# Designing a minibinder against spore germination protein PE

The site on spore germination protein PE from Planococcaceae mixes greasy and polar chemistry. A helical stretch presents tyrosines among charged side chains, and the adjoining loop interleaves phenylalanine and leucine with acidic residues. A binder has to cover the nonpolar groups while leaving the polar ones with partners or water. All structures and binding outcomes here come from computational prediction, not experiment.

Target sequence, possibly one domain of the protein: MGNMQETINVLRIAMEGEFGRDNSLSFITPAGIYFGKLIAIKEETREPTNADELVPINYSKANFYTRSELKSQDNHFLNDLDFSETILLEDVRFKTGKTVNHIKHAVLNINQIISVQLVANSAIDDVLKNY

Starting design, a 75-residue minibinder that meets the site with two helices: SEEAKRLLERIKAVIRRQARRAFDAATAQAAQSLNQTGDEEQMRSSIRSSVKAIVKTTERLVKQAEERVAEIDNS

This is the structural model for those sequences.
Amino acid sequence: MGNMQETINVLRIAMEGEFGRDNSLSFITPAGIYFGKLIAIKEETREPTNADELVPINYSKANFYTRSELKSQDNHFLNDLDFSETILLEDVRFKTGKTVNHIKHAVLNINQIISVQLVANSAIDDVLKNY
Amino acid sequence: SEEAKRLLERIKAVIRRQARRAFDAATAQAAQSLNQTGDEEQMRSSIRSSVKAIVKTTERLVKQAEERVAEIDNS
Repeated sequence: MGNMQETINVLRIAMEGEFGRDNSLSFITPAGIYFGKLIAIKEETREPTNADELVPINYSKANFYTRSELKSQDNHFLNDLDFSETILLEDVRFKTGKTVNHIKHAVLNINQIISVQLVANSAIDDVLKNY
Repeated sequence: SEEAKRLLERIKAVIRRQARRAFDAATAQAAQSLNQTGDEEQMRSSIRSSVKAIVKTTERLVKQAEERVAEIDNS
């Protein structure tokens, strides 16, 4: 089942364009609603230029090397295994119970996402208040 | 038999899901270690060891499942 993965991939492309400036993504999960901007997992690695880049860059490096090492094993049973079941978010707001949290980064498992939508940044506080 | 084939494919699907979870966990742990230490060479070596172990375990589980199903099919 790749329907949610495909939806997120389309939204990632849209968020890289004009829509990304004033919008974020909302993710409804059993644990609550999350808002954030997608961070791309890059195919190549680079060094972070500041502390804010550290977490997403190091995740990208680990993911790249894990995928590269799996490919080098040349295992037919595992060779098309998709383990991009996680997504990286930045500028994250979420609610657990009545508490609203604001954190720099979060990792979500795609398998826990019930729905994803594009939402205006200006609407996030109102949605969180009413959710 | 057709029943044996279906059983084996269900078992293989479980094994594949377990491997996927193991690779995700290894990646997350490696990223956290790199965040804490800054030692990229140690992280790459750890990933190499983890991936090899996961692949080896997966191969063993698949072989065992094939042998077990063949035994049921022959009894």

Every replacement is in the binder. Each variant is built on and compared with the baseline, the best design up to that point.

## The target's loop and long helical face

R16K with R20K leaves predicted binding about the same. Binder Lys16 keeps the arginine's hydrogen bond to the backbone of target Phe77 and adds a salt bridge to Asp80 and contact with Leu81. Binder Lys20 still lies against target Leu81 and Phe83 but loses the hydrogen bond to the Asp82 backbone. Gain and loss may cancel, and the starting design remains the baseline.

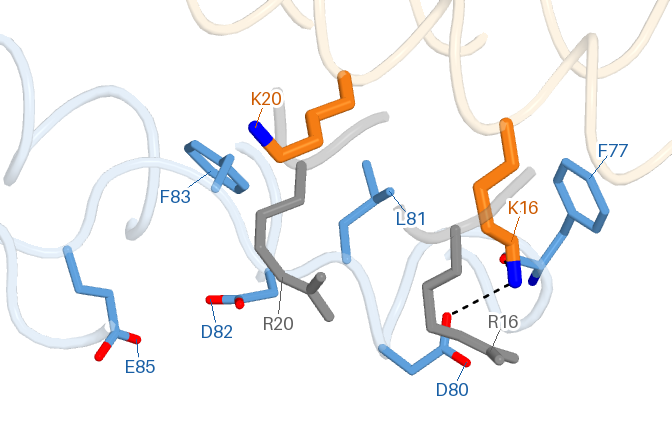
R16K and R20K near target Phe77, Asp80, Leu81, Asp82 and Phe83, with old side chains gray, new ones orange and target residues blue. Here and below, any dashes link polar atoms that lie close in one sampled model; the text goes by what most predictions agree on, which may be fewer bonds.

Combining R16I, I47Y and V55T is expected to reduce affinity sharply, and the model cannot place this binder reliably. Isoleucine cannot make binder Arg16's side-chain hydrogen bond, and tyrosine may crowd the space where binder Ile47 meets target Ala62, Tyr65 and Thr66. Threonine also adds polarity beside target Gln73 and Asn75. Any of these could be responsible.

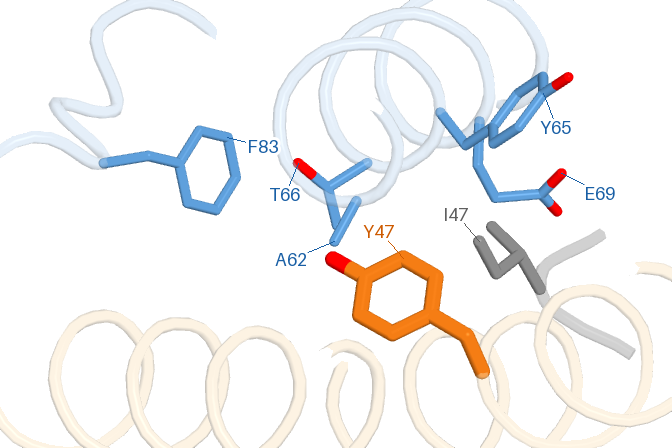
I47Y beside target Ala62, Tyr65, Thr66 and Glu69.

With R44Q and E59D, the prediction is essentially unchanged. Binder Gln44 rests on target Tyr65 as the arginine does, and the shorter binder Asp59 still hydrogen-bonds to target Asn75. Both contacts survive, but neither replacement is kept.

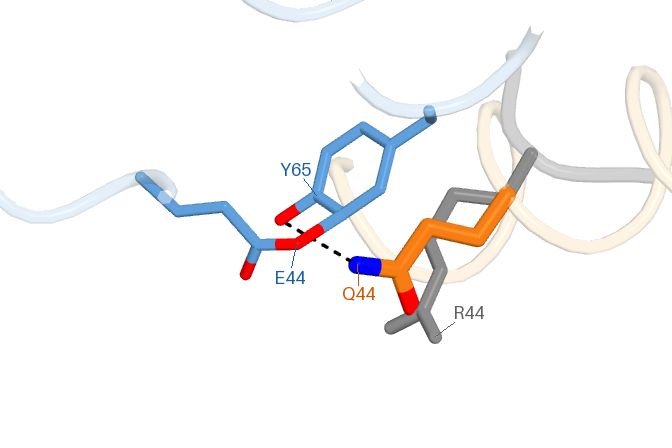
R44Q with target Glu44 and Tyr65.

L34R alone makes predicted binding much weaker, with no dependable bound structure. Binder Leu34 sits against target Asn58 and Lys61, so arginine probably trades a compact nonpolar contact for a positive charge next to the lysine.

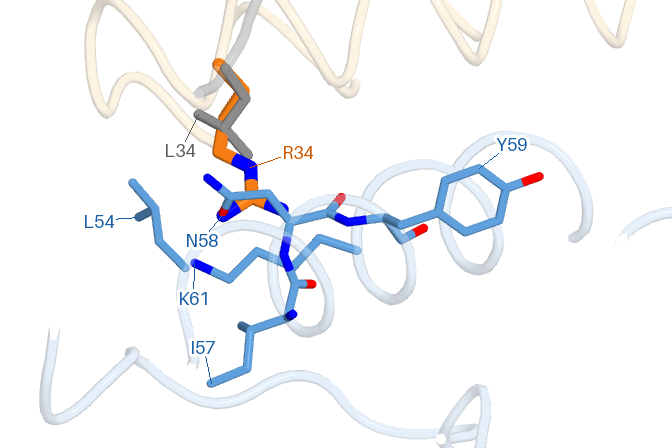
L34R overlaid on the baseline's pose, near target Asn58, Tyr59 and Lys61.

The variant carrying R20K, D24N and R48K comes out ahead in the prediction. Binder Asp24 only grazes target Phe83, whereas Asn24 packs against Phe83 and Glu85 and hydrogen-bonds to the backbone of both. Binder Lys20 here holds the bond to the target's Asp82 backbone and reaches Glu85, while binder Lys48 keeps the contact with target Glu69.

D24N is the likeliest contributor, since it removes a negative charge beside an acidic loop and supplies a hydrogen-bond donor, but it is not tested alone. All three replacements enter the baseline.

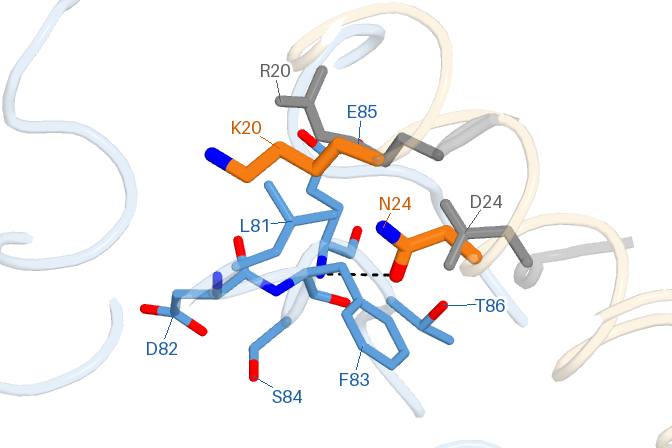
R20K and D24N along the target loop from Leu81 to Thr86.

## Around the target's Tyr59

Predicted binding is weaker with Q32I. Binder Gln32 just brushes target Tyr59, and isoleucine finds no lasting partner. Farther off, binder Asn24 loses its bond to the target's Phe83 backbone. An exposed, β-branched residue may suit the helix poorly, though the contacts do not settle the cause.

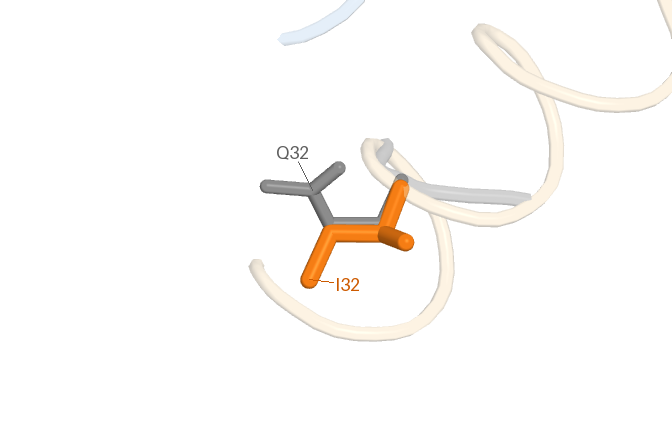
Q32I with the baseline binder overlaid on the variant's pose and no target residue near enough to draw.

Together, A31Q, I47V and K48M come out behind in the prediction. Binder Gln31 keeps alanine's contact with target Tyr59, reaches Asn58 and hydrogen-bonds to the backbone of target Val55. However, binder Val47 retains only target Thr66, giving up Ala62 and Tyr65, and binder Met43 also leaves target Ala62. Binder Met48 still touches target Glu69 but has no complementary charge. The thinner packing on the target helix may outweigh the new bond.

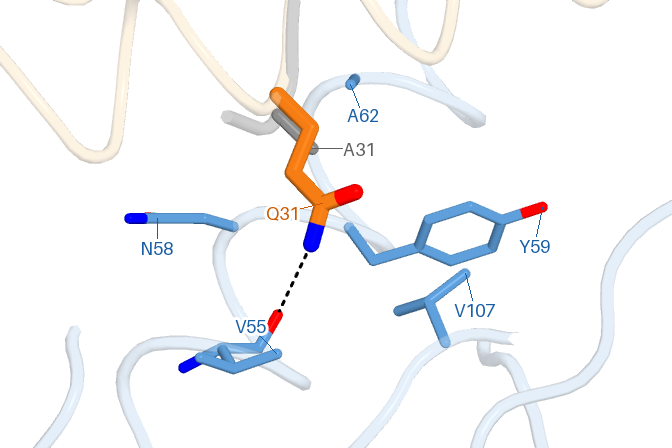
A31Q near target Val55, Asn58, Tyr59 and Ala62.

T27F with S33E is expected to enhance affinity. Binder Thr27 touches target Ala62 and Asn63 and hydrogen-bonds to Thr66. Phenylalanine gives up that bond but extends to target Ile41, Tyr59 and Thr86, apparently filling space that threonine leaves empty. Along the target loop, binder Arg16 and Lys20 gain salt bridges to Asp80 and Asp82, while binder Lys20 and Asn24 lose their hold on Phe83.

Binder position 33 has no steady contact before or after, so the ring is the more probable source of the gain. Both replacements are carried forward.

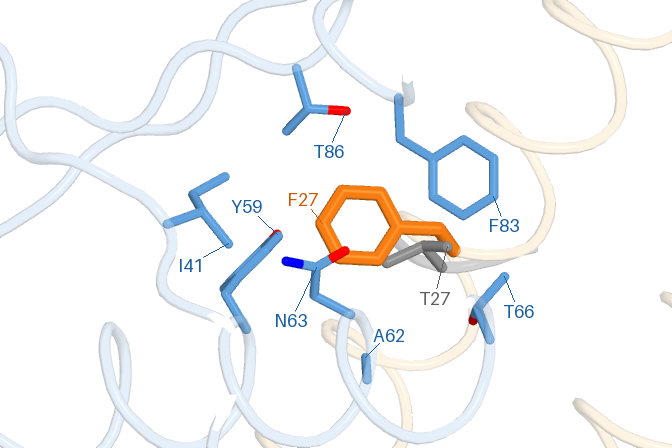
T27F among target Ile41, Tyr59, Ala62, Asn63, Thr66, Phe83 and Thr86.

## The nonpolar patch and its borders

For R21L, F23Y and E40R together, predicted binding is far weaker and the binder's placement is uncertain. Binder Phe23 lies among target Leu70, Leu78, Leu81 and Phe83, where a tyrosine hydroxyl could lack a partner. Binder Glu40 forms a salt bridge with target Lys61, which arginine would turn into repulsion. Binder Arg21 has only glancing contact with target Glu85 and Asn111. The effects cannot be separated.

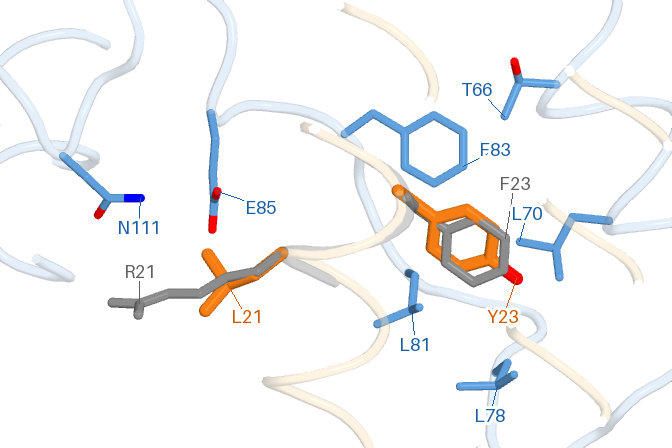
F23Y and R21L overlaid on the baseline's pose, near target Leu70, Leu78, Leu81, Phe83, Glu85 and Asn111.

F23L on its own gives stronger predicted binding. Binder Leu23 keeps target Leu70 and Phe83 but no longer reaches Leu78 or Leu81. Its neighbors make up ground: binder Ala19 now meets target Leu78, binder Lys20 returns to target Phe83, and binder Phe27 adds target Thr66. The smaller side chain may let the helix seat better, even though binder Lys20 loses its salt bridge to target Asp82. This variant becomes the baseline.

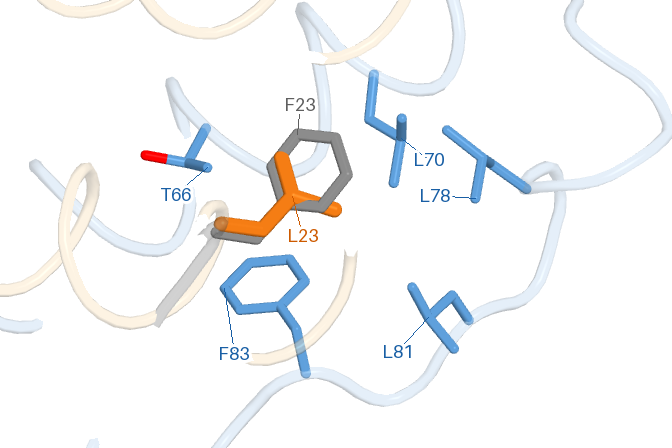
F23L facing target Thr66, Leu70, Leu78, Leu81 and Phe83.

The pair F27W and E40D is expected to reduce affinity. Binder Trp27 covers much the same target surface as phenylalanine, swapping packing against Tyr59 for a hydrogen bond to its backbone. Binder Asp40 keeps the salt bridge to target Lys61 but loses glutamate's packing on Lys61 and Tyr65 and its hydrogen bond to Tyr65. The acid may be too short, the ring too large, or both.

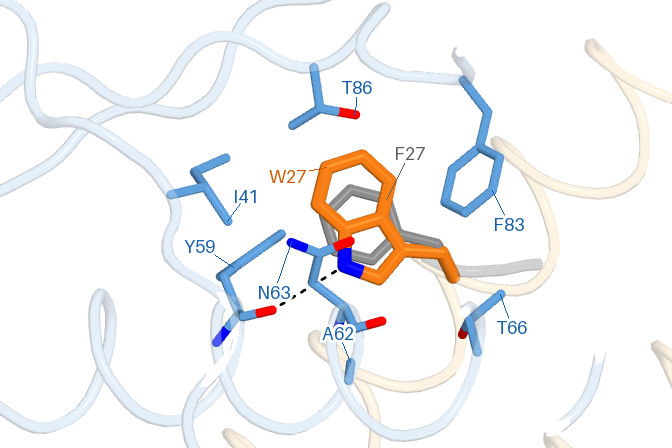
F27W surrounded by target Ile41, Tyr59, Ala62, Asn63, Thr66, Phe83 and Thr86.

Q32K makes no appreciable difference to predicted affinity and is not adopted. Like glutamine, binder Lys32 only skims target Tyr59. Set beside Q32I, this suggests that a flexible polar residue suits this peripheral position.

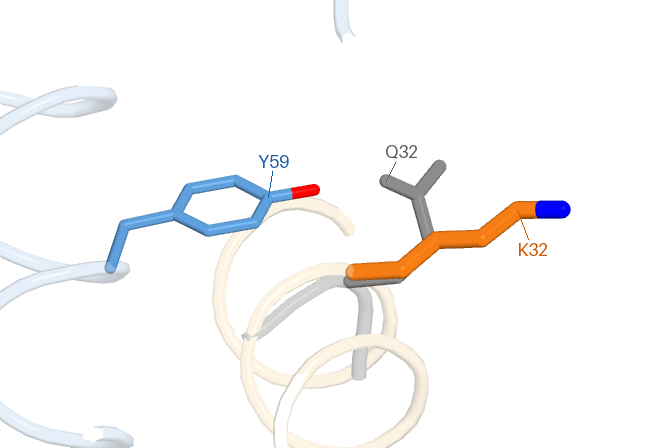
Q32K next to target Tyr59.

A variant with I15M, L23Q and E40R falls far behind in the prediction and has no reliable pose. Glutamine would bring a polar amide to the spot where binder Leu23 meets target Leu70 and Phe83, and binder Arg40 again threatens the pairing with target Lys61. Methionine is a milder change from binder Ile15, which rests on target Phe77, but its effect is not isolated.

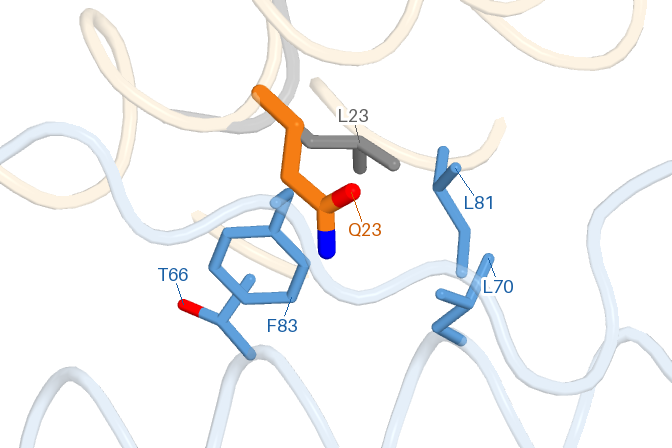
L23Q overlaid on the baseline's pose, near target Thr66, Leu70, Leu81 and Phe83.

## The target's Lys61 and Phe77 flanks

L34F weakens predicted binding. Binder Phe34 touches the same target residues as leucine, Asn58 and Lys61, so the contacts alone do not explain the loss. Given the L34R result as well, leucine's size and shape may matter along with its nonpolar character.

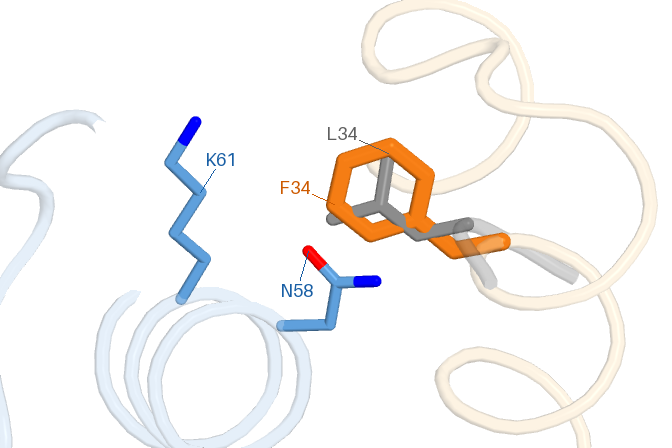
L34F against target Asn58 and Lys61.

When K12I, K20R and E40R are combined, the expected affinity drops steeply and no credible complex emerges. In the baseline, binder Lys12 lies on target Phe77, and binder Lys20 on target Leu81, Phe83 and Glu85. Arginine at binder position 20 is compatible with the starting pose, so suspicion falls more on E40R. Every variant containing it loses its pose, although each has other replacements too.

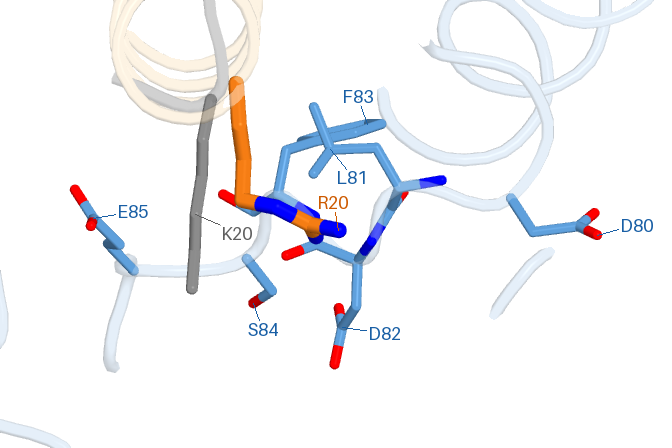
K20R overlaid on the baseline's pose, beside the target loop from Asp80 to Glu85.

The set L23N, A31N and V55Q is predicted to bind much more weakly, again without a trustworthy structure. Each replacement puts an amide in place of a nonpolar binder side chain: Leu23 on target Leu70 and Phe83, Ala31 on target Tyr59, and Val55 on target Gln73 and Asn75. The cost of burying these amides is a plausible cause.

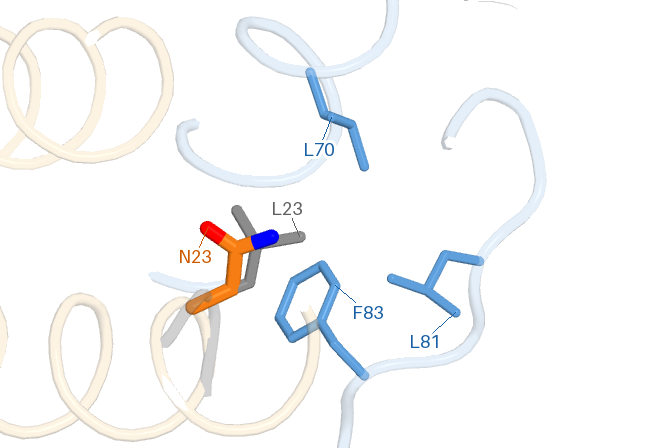
L23N overlaid on the baseline's pose, near target Leu70, Leu81 and Phe83.

## Polar contacts and central packing

K12Y with N24K comes out well behind in the prediction. Binder Tyr12 preserves the contact with target Phe77. By this stage, binder Asn24 hydrogen-bonds to the backbone of target Glu85 and Thr86 and to the Thr86 side chain. Lysine loses these bonds and lies against target Phe83 and Ser84 instead, while binder Ala19 and Phe27 slip off target Leu78 and Ile41, respectively. The short amide therefore seems to anchor the helix in a way that a positive charge cannot.

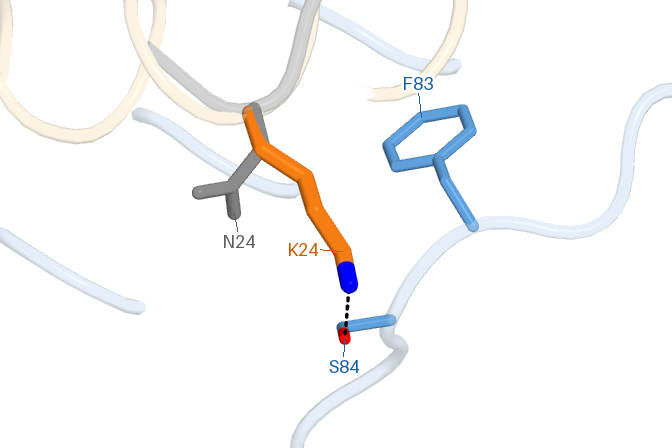
N24K near target Phe83 and Ser84, with the baseline binder overlaid on the variant's pose.

Predicted affinity holds level with K52R. Binder Lys52 makes only fleeting contact with target Glu69 and Gln73, whereas arginine forms a salt bridge with Glu69. An exposed ion pair competes with water, which may be why it adds little. The baseline is unchanged.

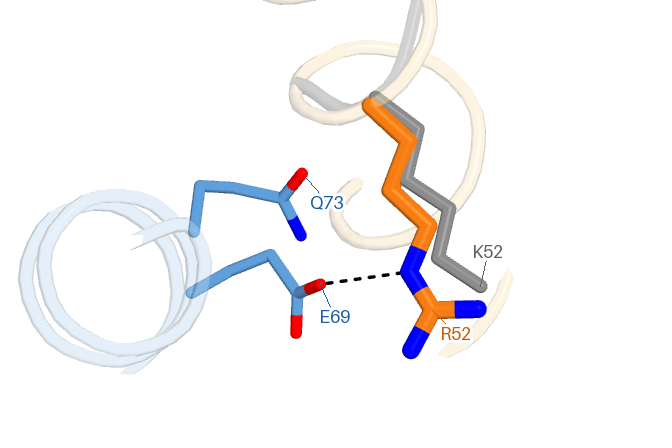
K52R near target Glu69 and Gln73.

R16K, F27V and L34Y together are expected to reduce affinity greatly. Binder Val27 keeps target Ala62, Asn63 and Thr66 but cannot reach Ile41, Tyr59, Phe83 or Thr86, and binder Leu23 comes away from target Leu70. Binder Tyr34 trades packing on target Lys61 for a hydrogen bond, while binder Lys16 retains the bond to the target's Phe77 backbone. The vacated space at position 27 is a likely cause, though L34F suggests that a ring at 34 also costs something.

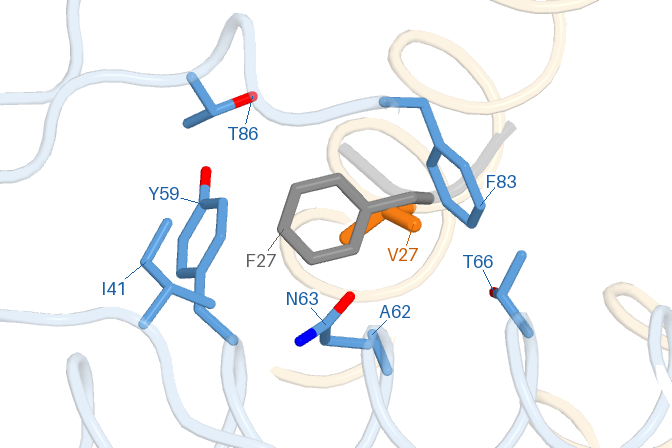
F27V with target Ile41, Tyr59, Ala62, Asn63, Thr66, Phe83 and Thr86.

## What the target wants from a binder

The best design overall is the F23L variant, which carries R20K, F23L, D24N, T27F, S33E and R48K. It has a confidently modelled interface and comes out far ahead of the starting design in the prediction.

Final sequence: SEEAKRLLERIKAVIRRQAKRALNAAFAQAAQELNQTGDEEQMRSSIKSSVKAIVKTTERLVKQAEERVAEIDNS

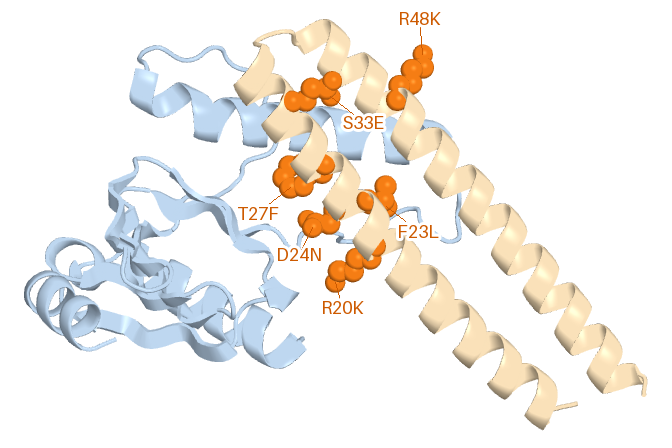
The final complex, with the target pale blue, the binder pale orange and side chains that differ from the start shown as orange spheres.

On the binder's first helix, the predictions favor phenylalanine at 27, spanning the target's Tyr59, Ala62 and Phe83, and leucine at 23, against target Leu70 and Phe83. They favor asparagine at 24 to hydrogen-bond with target Glu85 and Thr86, and leucine over arginine or phenylalanine at 34. Arginine or lysine at binder position 16 can bond to the target's Phe77 backbone.

On the binder's second helix, the predictions support keeping Glu40, which engages target Lys61 and Tyr65, and Ile47, which covers target Ala62, Tyr65 and Thr66. Binder positions 32, 44, 52 and 59 accept similar polar residues with little predicted effect.

The predictions argue against positive charge near target Lys61, polar groups at binder position 23, lysine at 24, isoleucine at 32 and a small side chain at 27. Much of this evidence comes from combined replacements, and it is firmest at binder positions 32 and 34 and for leucine over phenylalanine at 23. Overall, the predictions favor a close nonpolar fit and hydrogen bonds to the loop backbone over extra bulk or an added salt bridge at the rim.